Biochemist: The target is a DUF7660 domain-containing protein from Leptospira, possibly one domain of it: MERKNVKSKKEFKLFLMELIEDYRQNKEMWECCDIETFLENILVYSEDIIGFYRNSNLDLNPEIASWQLFADILCGARIYE

The starting binder is a nanobody: EVQLVESGGGVVQPGGSLRLSCAASGFIFSLSRMYWYRQAAGIERELIASISYLGRTEYVDSVKGRFTISRDNSENTMYLQMNSLRAEDTGLYYCAKQGPPDSDDLNRGIRYYYWGQGTLVTVSS

Computed backbone of the complex, before any changes:
């Protein structure tokens, strides 16, 4: 699933629709099979996500809440455990 | 500056026991899933056990019932208790932690790991 700019509530809604479809079509690529595990992945990835921005040369401060941060956390929680 | 340092390896006879330790620093250990891998001469590293931040464990079939992974979050240390050791358990044992991906990794579903230097376990009579 390719990263997209998410700068508004409307764009976040579109992101969530794409995330749901990615789960339906590519479920085997997701590390988790249940909601508890996915919530745990969100927790642990939200702590390490600064590394994602550094590795990707993206200028985003994860200490500041934003639609982009929330989308990036959810996307990474698919594979980061 | 993630650092993982394994210790506790040695030479033991078949049927013996060893306890490996992995001292961790440079990240929040208590929120991290941790892994043990091993590598015998001439083959790729093999995942043998993992433990989640909540203590849920998984093992490869070849070590189930003989090895026990555990963690002590107050000491930032992971352990591997190895019992009933066999000659085929000989190898270099590594602890590992998943590192953050980049955008290309997320698109491709590729995982990156930090590794320790390893501790050698030799099972011989």
């Amino acid at each position: 699933m390719e990263r997209k700019n998410v700068k508004s509530k409307k764009e976040f809604k579109l992101f969530l629709m794409e995330l749901i479809e990615d789960y339906r079509q590519n479920k085997e690529m997701w590390e988790c099979c249940d909601i508890e595990t996915f919530l745990e992945n969100i927790l642990v990835y939200s702590e390490d996500i600064i590394g994602f921005y550094r590795n990707s040369n993206l200028d985003l401060n994860p200490e500041i809440a934003s639609w982009q941060l929330f989308a990036d956390i959810l996307c990474g929680a698919r594979i980061y455990e | 500056e993630v650092q993982l340092v394994e210790s506790g390896g040695g030479v033991v006879q078949p049927g013996g026991s060893l306890r490996l330790s992995c001292a961790a620093s440079g990240f929040i250990f208590s929120l991290s899933r941790m892994y043990w891998y091993r590598q015998a001469a001439g083959i790729e590293r093999e995942l043998i056990a993992s433990i989640s931040y909540l203590g849920r464990t998984e093992y490869v079939d070849s070590v189930k019932g003989r090895f026990t992974i555990s963690r002590d979050n107050s000491e930032n240390t992971m352990y591997l208790q190895m019992n009933s050791l066999r000659a085929e358990d000989t190898g270099l044992y590594y602890c590992a932690k998943q590192g953050p991906p980049d955008s290309d990794d997320l698109n491709r579903g590729i995982r990156y790991y930090y590794w320790g230097q390893g501790t050698l376990v030799t099972v011989s009579s």

Where do they meet?

Structural biologist: Numbering each chain sequentially, the site is a largely helical target surface with acidic Glu40, Glu47 and Asp48, a patch around Phe52 and Asn55, and the terminal Ile79, Tyr80 and Glu81. All structures and binding outcomes here are computed, not measured.

Biochemist: Binder Gly99, in CDR3, grazes target Tyr80. Is Gly99Pro a predicted gain, loss, or wash?

Structural biologist: A loss. No reliable pose emerges, so contacts can't explain it. Proline may forbid a backbone shape that glycine allows.

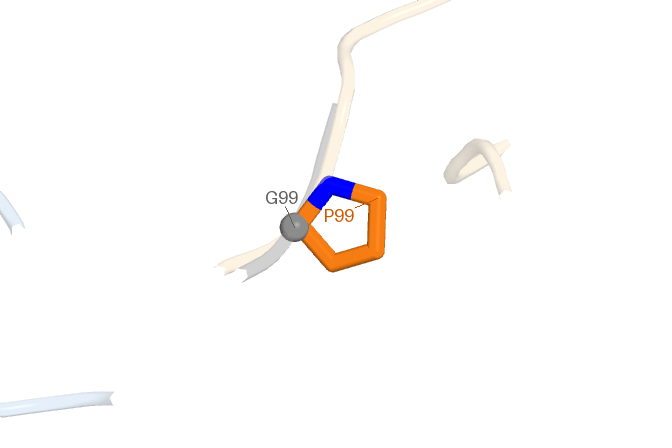
Gly99Pro, with no target residue near enough to draw; close-ups show old side chains in gray, new ones in orange and target residues in blue. Dashes in these pictures mark polar contacts in a single prediction; the text follows the consensus of the predictions, so the two can differ.

Biochemist: Ile28, in CDR1, rests against target Glu47. What is the expected affinity change for Ile28Tyr?

Structural biologist: None to speak of. Tyrosine leans on the same glutamate and finds no new partner. The starting design remains the baseline.

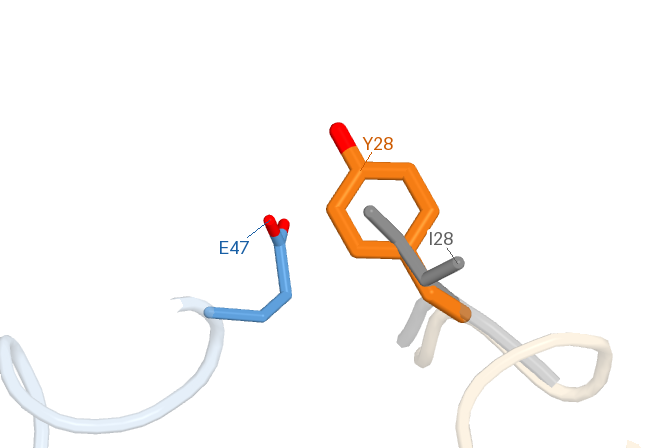
Ile28Tyr beside target Glu47.

Biochemist: In CDR3, Ser103 hydrogen-bonds to target Ser56, and Asp105 brushes target Ile79. Is predicted binding lower or higher after Ser103Ile + Asp105Glu?

Structural biologist: Higher, and this candidate becomes the baseline. Ile103 keeps the backbone hydrogen bond and nestles against target Arg3, Phe52 and Ser56, while Glu105 has no lasting contact. Binder Leu106 gains target Cys75 but loses its bond to Arg78. Added nonpolar packing probably helps, though neither replacement is tested alone.

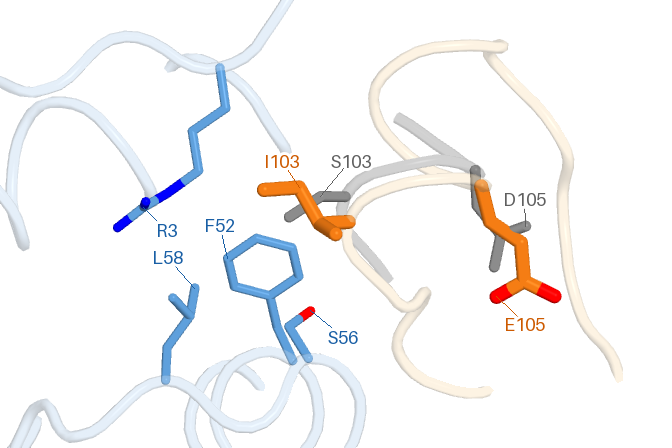
Ser103Ile + Asp105Glu with target Arg3, Phe52, Ser56 and Leu58.

Biochemist: Binder Leu106 lies against target Phe52, Cys75 and Ile79, and Gly99 still skims target Tyr80. Tell me whether Gly99Asn + Leu106His affects binding.

Structural biologist: It seems to: predicted binding weakens sharply, with no dependable pose. Polar histidine may suit that greasy patch poorly, but losing the glycine could also be responsible.

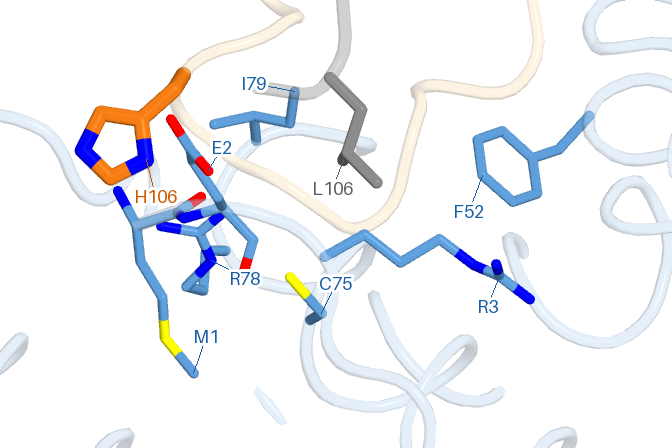
Leu106His laid onto the earlier design's pose, with target residues including Phe52, Cys75 and Ile79.

Biochemist: Arg56, in CDR2, forms a salt bridge with target Glu40. Would you expect Arg56Glu to loosen the binder's hold?

Structural biologist: No, the modelled hold is about unchanged, although the glutamate sits near like charges on target Glu36 and Glu40. A new hydrogen bond from binder Arg111 to the target's Ile79 backbone may compensate, or the bridge may contribute little. The baseline keeps arginine.

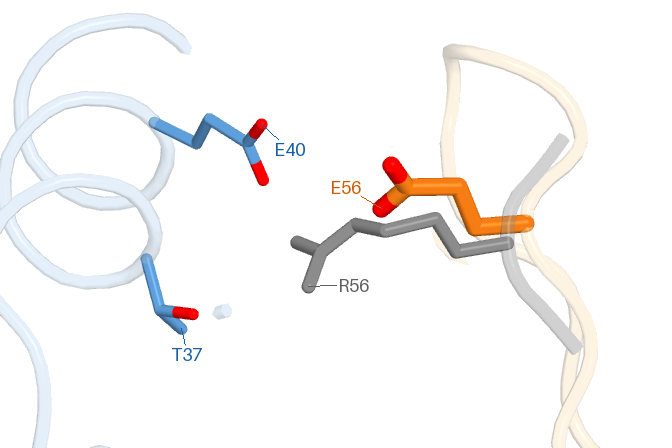
Arg56Glu near target Thr37 and Glu40.

Biochemist: Ser32, in CDR1, has no consistent target partner. Quick check on Ser32Gly: gain, loss, or wash?

Structural biologist: A predicted gain, carried forward. Glycine only grazes target Val44, but neighbouring binder Arg33 gains a backbone-to-backbone hydrogen bond with target Glu81. Glycine's freedom plausibly lets the loop settle into that pairing.

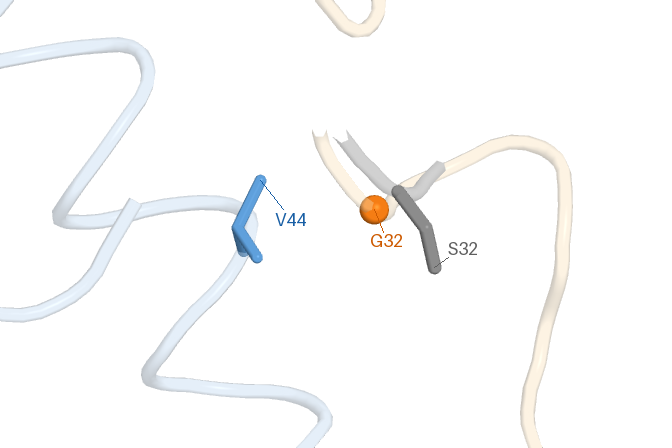
Ser32Gly beside target Val44.

Biochemist: Arg108, in CDR3, also lacks a steady partner. What affinity change is expected for Arg108Ala?

Structural biologist: Essentially none. Alanine makes no lasting contact either, so this side chain appears to matter little at the interface. The baseline stands.

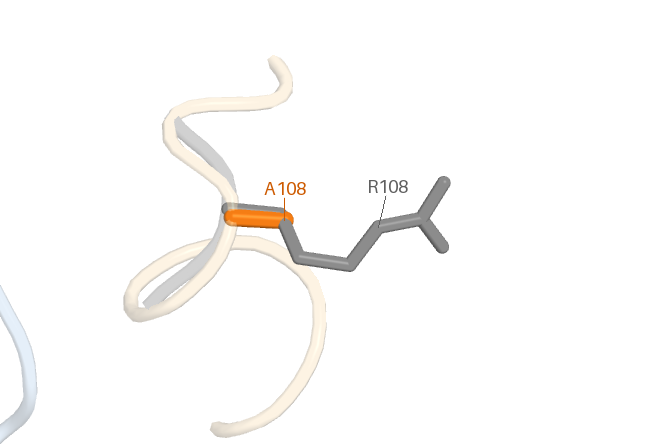
Arg108Ala, with no target residue close enough to draw.

Biochemist: Pro100, in CDR3, sits on target Gly51, and its backbone bonds to target Asn55. Is modelled binding lower or higher after Pro100Val?

Structural biologist: Neither, so proline stays. Valine keeps both contacts and adds target Phe52 and Tyr80. However, binder Lys97 loses its salt bridge to target Asp48, and binder Gln98 its backbone bond to Tyr80, so the changes may cancel.

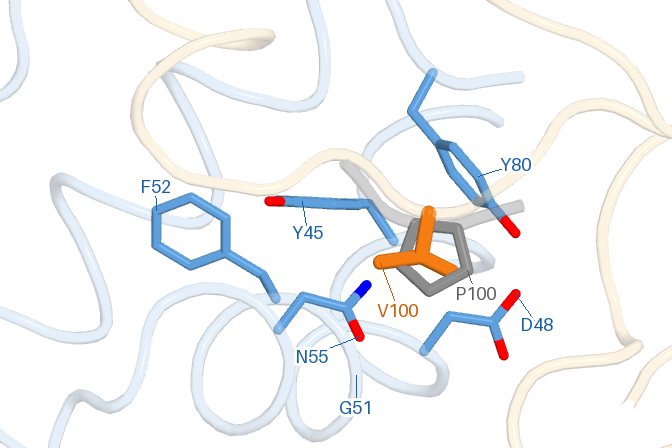
Pro100Val among target Tyr45, Asp48, Gly51, Phe52, Asn55 and Tyr80.

Biochemist: Binder Pro101 lightly touches target Tyr45, Gly51, Phe52, Asn55 and Tyr80. Does Pro101Gly affect binding?

Structural biologist: Apparently so: predicted binding is much weaker. Glycine's backbone bonds to target Asn55, but binder Pro100 trades its own bond there for other contacts, and binder Arg33 loses its backbone pairing with target Glu81. Proline's rigid ring probably shapes the loop.

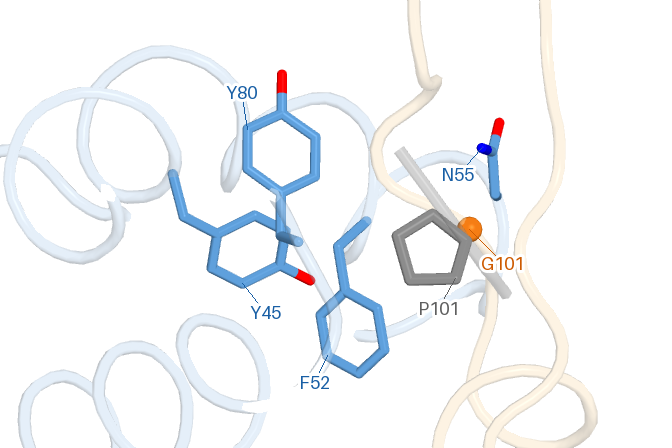
Pro101Gly with target Tyr45, Phe52, Asn55 and Tyr80.

Biochemist: Asp102, in CDR3, leans on target Asn55. Would you expect Asp102Leu to loosen the hold?

Structural biologist: Yes, the predicted hold loosens greatly. Leucine still meets Asn55, but binder Pro100 loses its backbone bond to that residue, despite extra packing nearby. A bulky nonpolar side chain may shift the loop.

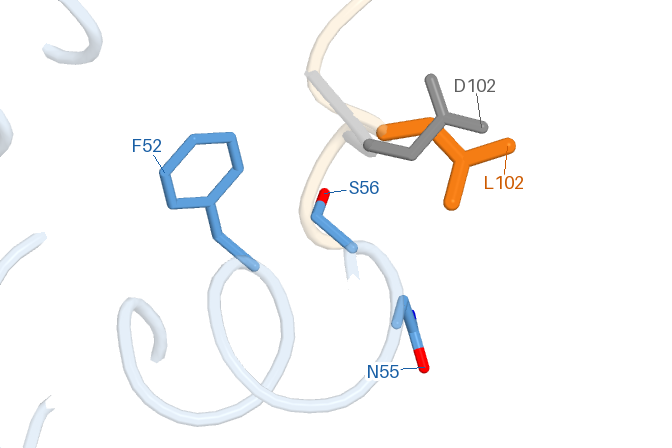
Asp102Leu near target Phe52, Asn55 and Ser56.

Biochemist: Binder Arg56 bridges to target Glu40, and binder Pro101 has those glancing contacts. Arg56Leu + Pro101Leu: gain, loss, or wash?

Structural biologist: A computed loss. Leu56 has no stable partner, while Leu101 contacts target Tyr45 and Ile79 and bonds to Asn55 through its backbone. Binder Arg33 and Gln98 both lose backbone bonds. I suspect the proline replacement, since position 56 tolerates glutamate, but the pair can't settle that.

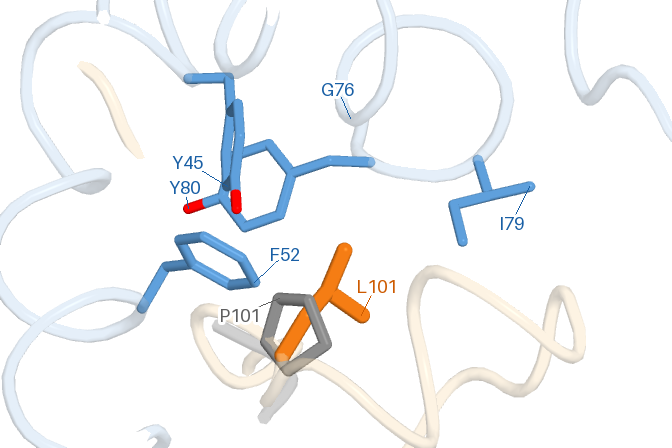
Pro101Leu with target Tyr45, Phe52, Gly76, Ile79 and Tyr80.

Biochemist: Gln98, in CDR3, hydrogen-bonds to the target backbone at Ile79 and Glu81, and both touches and bonds to Tyr80. What is the expected affinity change for Gln98Phe?

Structural biologist: A decrease. Phenylalanine lies against target Tyr80 and Glu81, but its ring cannot reproduce the amide's hydrogen bonds, which likely explains the cost. Binder Arg33 also loses its backbone pairing.

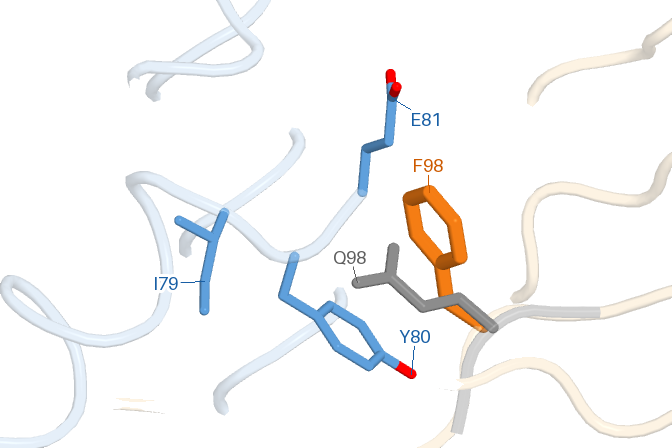
Gln98Phe beside target Ile79, Tyr80 and Glu81.

Biochemist: Phe29, in CDR1, makes no persistent target contact. Is predicted binding lower or higher after Phe29Ser?

Structural biologist: Higher, giving a new baseline. Serine tucks against target Glu47 and hydrogen-bonds to Asp48, which loses its salt bridge to binder Lys97. Binder Leu31 also reaches target Val44. A small hydroxyl group seems to suit this acidic stretch better than an aromatic ring.

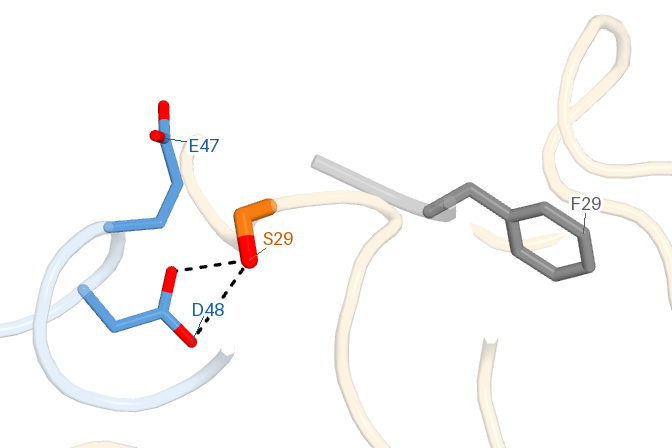
Phe29Ser with target Glu47 and Asp48, the old binder laid onto the new pose.

Biochemist: Binder Leu31 now covers target Leu43, Val44 and Glu47. Tell me whether Leu31Val affects predicted binding.

Structural biologist: It doesn't appear to. Valine exchanges target Leu43 for Tyr80, and binder Ser29 touches target Asp48 without its hydrogen bond. Either branched nonpolar side chain seems adequate, and leucine stays.

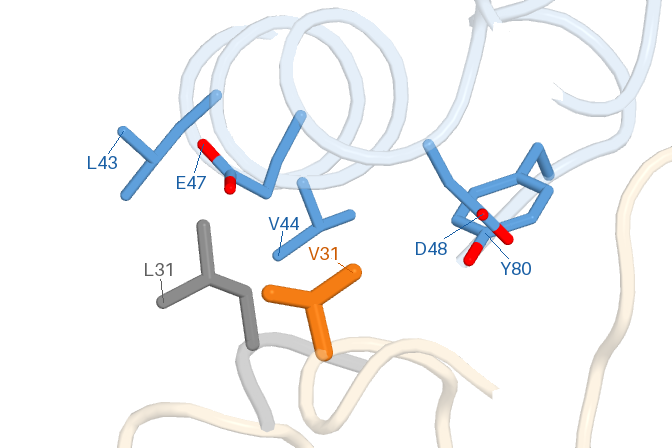
Leu31Val among target Leu43, Val44, Glu47, Asp48 and Tyr80.

Biochemist: Binder Gln98 still bonds to the target's terminal backbone, and binder Pro100 meets target Gly51, Asn55 and Tyr80. Would you expect Gln98Glu + Pro100Val to loosen the hold?

Structural biologist: Yes, it loosens in the model. Val100 adds target Phe52, while Glu98 stays on target Tyr80 without those hydrogen bonds. Valine alone is neutral on an earlier baseline, so I suspect glutamate, whose charged side chain cannot donate hydrogen bonds.

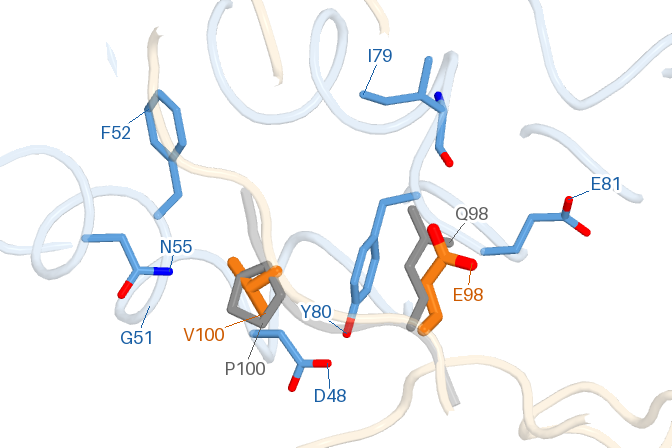
Gln98Glu + Pro100Val with target residues including Phe52, Asn55, Ile79, Tyr80 and Glu81.

Biochemist: In this baseline, binder Pro101's backbone bonds to target Asn55. Is Pro101Tyr a gain, loss, or wash?

Structural biologist: A large predicted loss. Tyrosine contacts target Ile79 and Tyr80 and bonds to the Ile79 backbone, but gives up Asn55. New contacts apparently cannot make up for the loop geometry that proline provides.

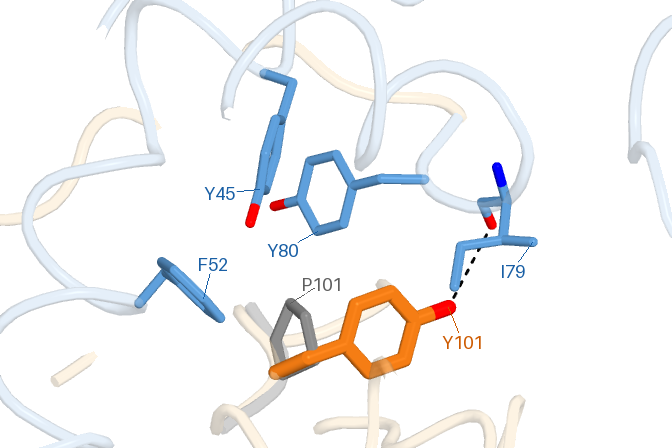
Pro101Tyr with target Tyr45, Phe52, Ile79 and Tyr80.

Biochemist: In CDR1, Leu31 rests on target Leu43, Val44 and Glu47, while Gly32 skims target Val44 and Glu81. What affinity change is expected for Leu31Pro + Gly32Gln?

Structural biologist: A steep decrease. Pro31 loses target Leu43, although Gln32 touches and hydrogen-bonds to target Tyr80. Both replacements restrict the backbone, so either could disturb the loop's fit.

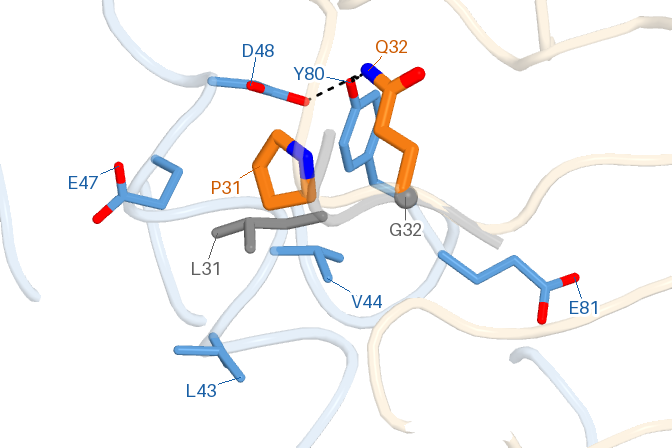
Leu31Pro + Gly32Gln with target residues including Leu43, Val44, Glu47 and Tyr80.

Biochemist: Take binder Gln98, bonded to target Ile79 and Glu81, and binder Pro100, on target Gly51, Asn55 and Tyr80. Is computed binding lower or higher after Gln98Leu + Pro100Gly?

Structural biologist: Far lower. Leu98 keeps only its contact with target Tyr80, which Gly100 scarcely reaches, and binder positions 100 and 101 both lose their bonds to target Asn55. Lost hydrogen bonds and a floppier loop may each contribute.

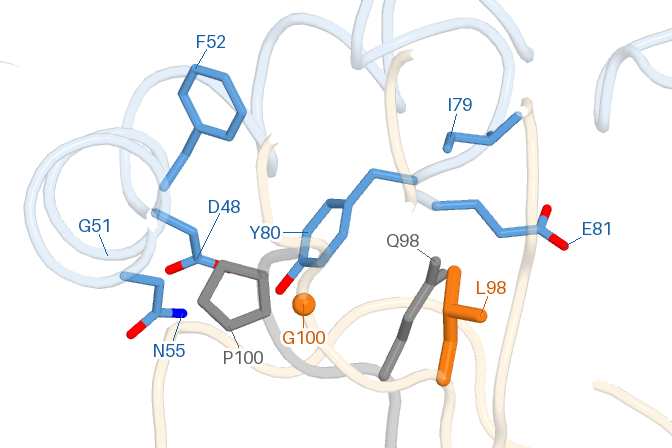
Gln98Leu + Pro100Gly with target residues including Gly51, Asn55, Ile79, Tyr80 and Glu81.

Biochemist: Binder Asp102 still lies against target Asn55. Does Asp102Thr affect predicted binding?

Structural biologist: Not appreciably, so aspartate stays. Threonine just brushes target Phe52, Asn55 and Ser56. Set beside leucine, this suggests that a small polar side chain matters more here than charge.

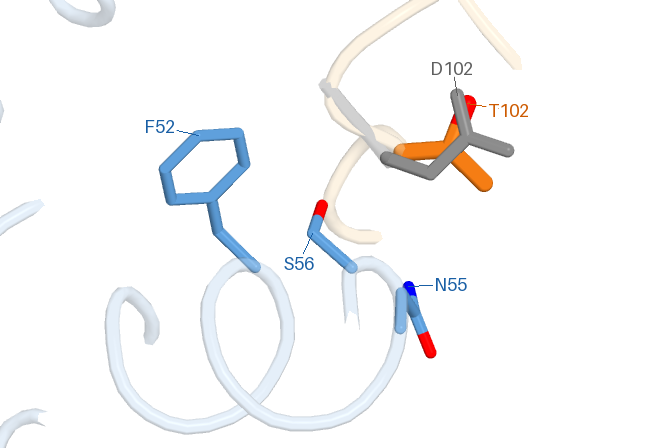
Asp102Thr near target Phe52, Asn55 and Ser56.

Biochemist: Which candidate comes out best overall?

Structural biologist: The one carrying Phe29Ser + Ser32Gly + Ser103Ile + Asp105Glu. It has a confidently modelled interface and is predicted to bind far better than the start.

Its sequence is: EVQLVESGGGVVQPGGSLRLSCAASGFISSLGRMYWYRQAAGIERELIASISYLGRTEYVDSVKGRFTISRDNSENTMYLQMNSLRAEDTGLYYCAKQGPPDIDELNRGIRYYYWGQGTLVTVSS

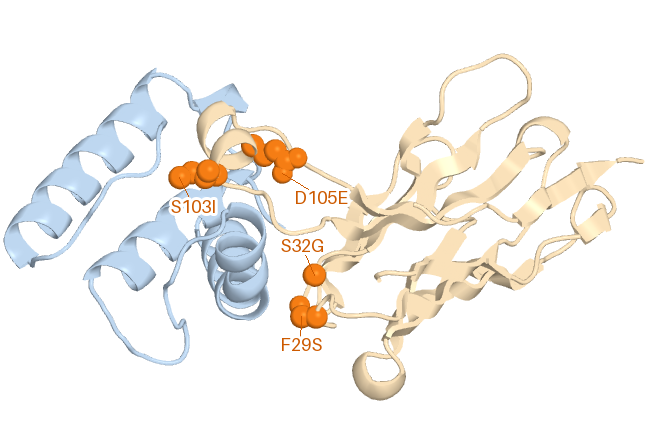
The final complex, with the target in pale blue, the binder in pale orange and side chains that differ from the start as orange spheres.

Biochemist: So what does this target want from a binder?

Structural biologist: The predictions favor a CDR3 that combines hydrogen bonds with nonpolar packing. Binder Gln98 offers an amide to the target's terminal backbone, and binder Pro100 and Pro101 present their backbones to target Asn55, followed by a small polar residue at 102. Nonpolar binder Ile103 and Leu106 cover the patch around target Phe52, though neither one's contribution is isolated.

In CDR1, they favor a small polar Ser29 by target Glu47 and Asp48, leucine or valine at 31 over target Val44, and glycine at 32. Binder Arg33 and Arg111 form salt bridges with target Glu81 and Glu31 respectively, but no replacement tests them.

Biochemist: And what should a designer avoid?

Structural biologist: The predictions disfavor replacing binder Gln98, Gly99 or Pro101, or putting leucine at 102. The single replacements at binder positions 28, 56, 100 and 108 make little difference. Extra contacts alone are a poor guide, since several candidates add packing while losing hydrogen bonds to target Asn55 or the terminal backbone, and their predicted binding falls.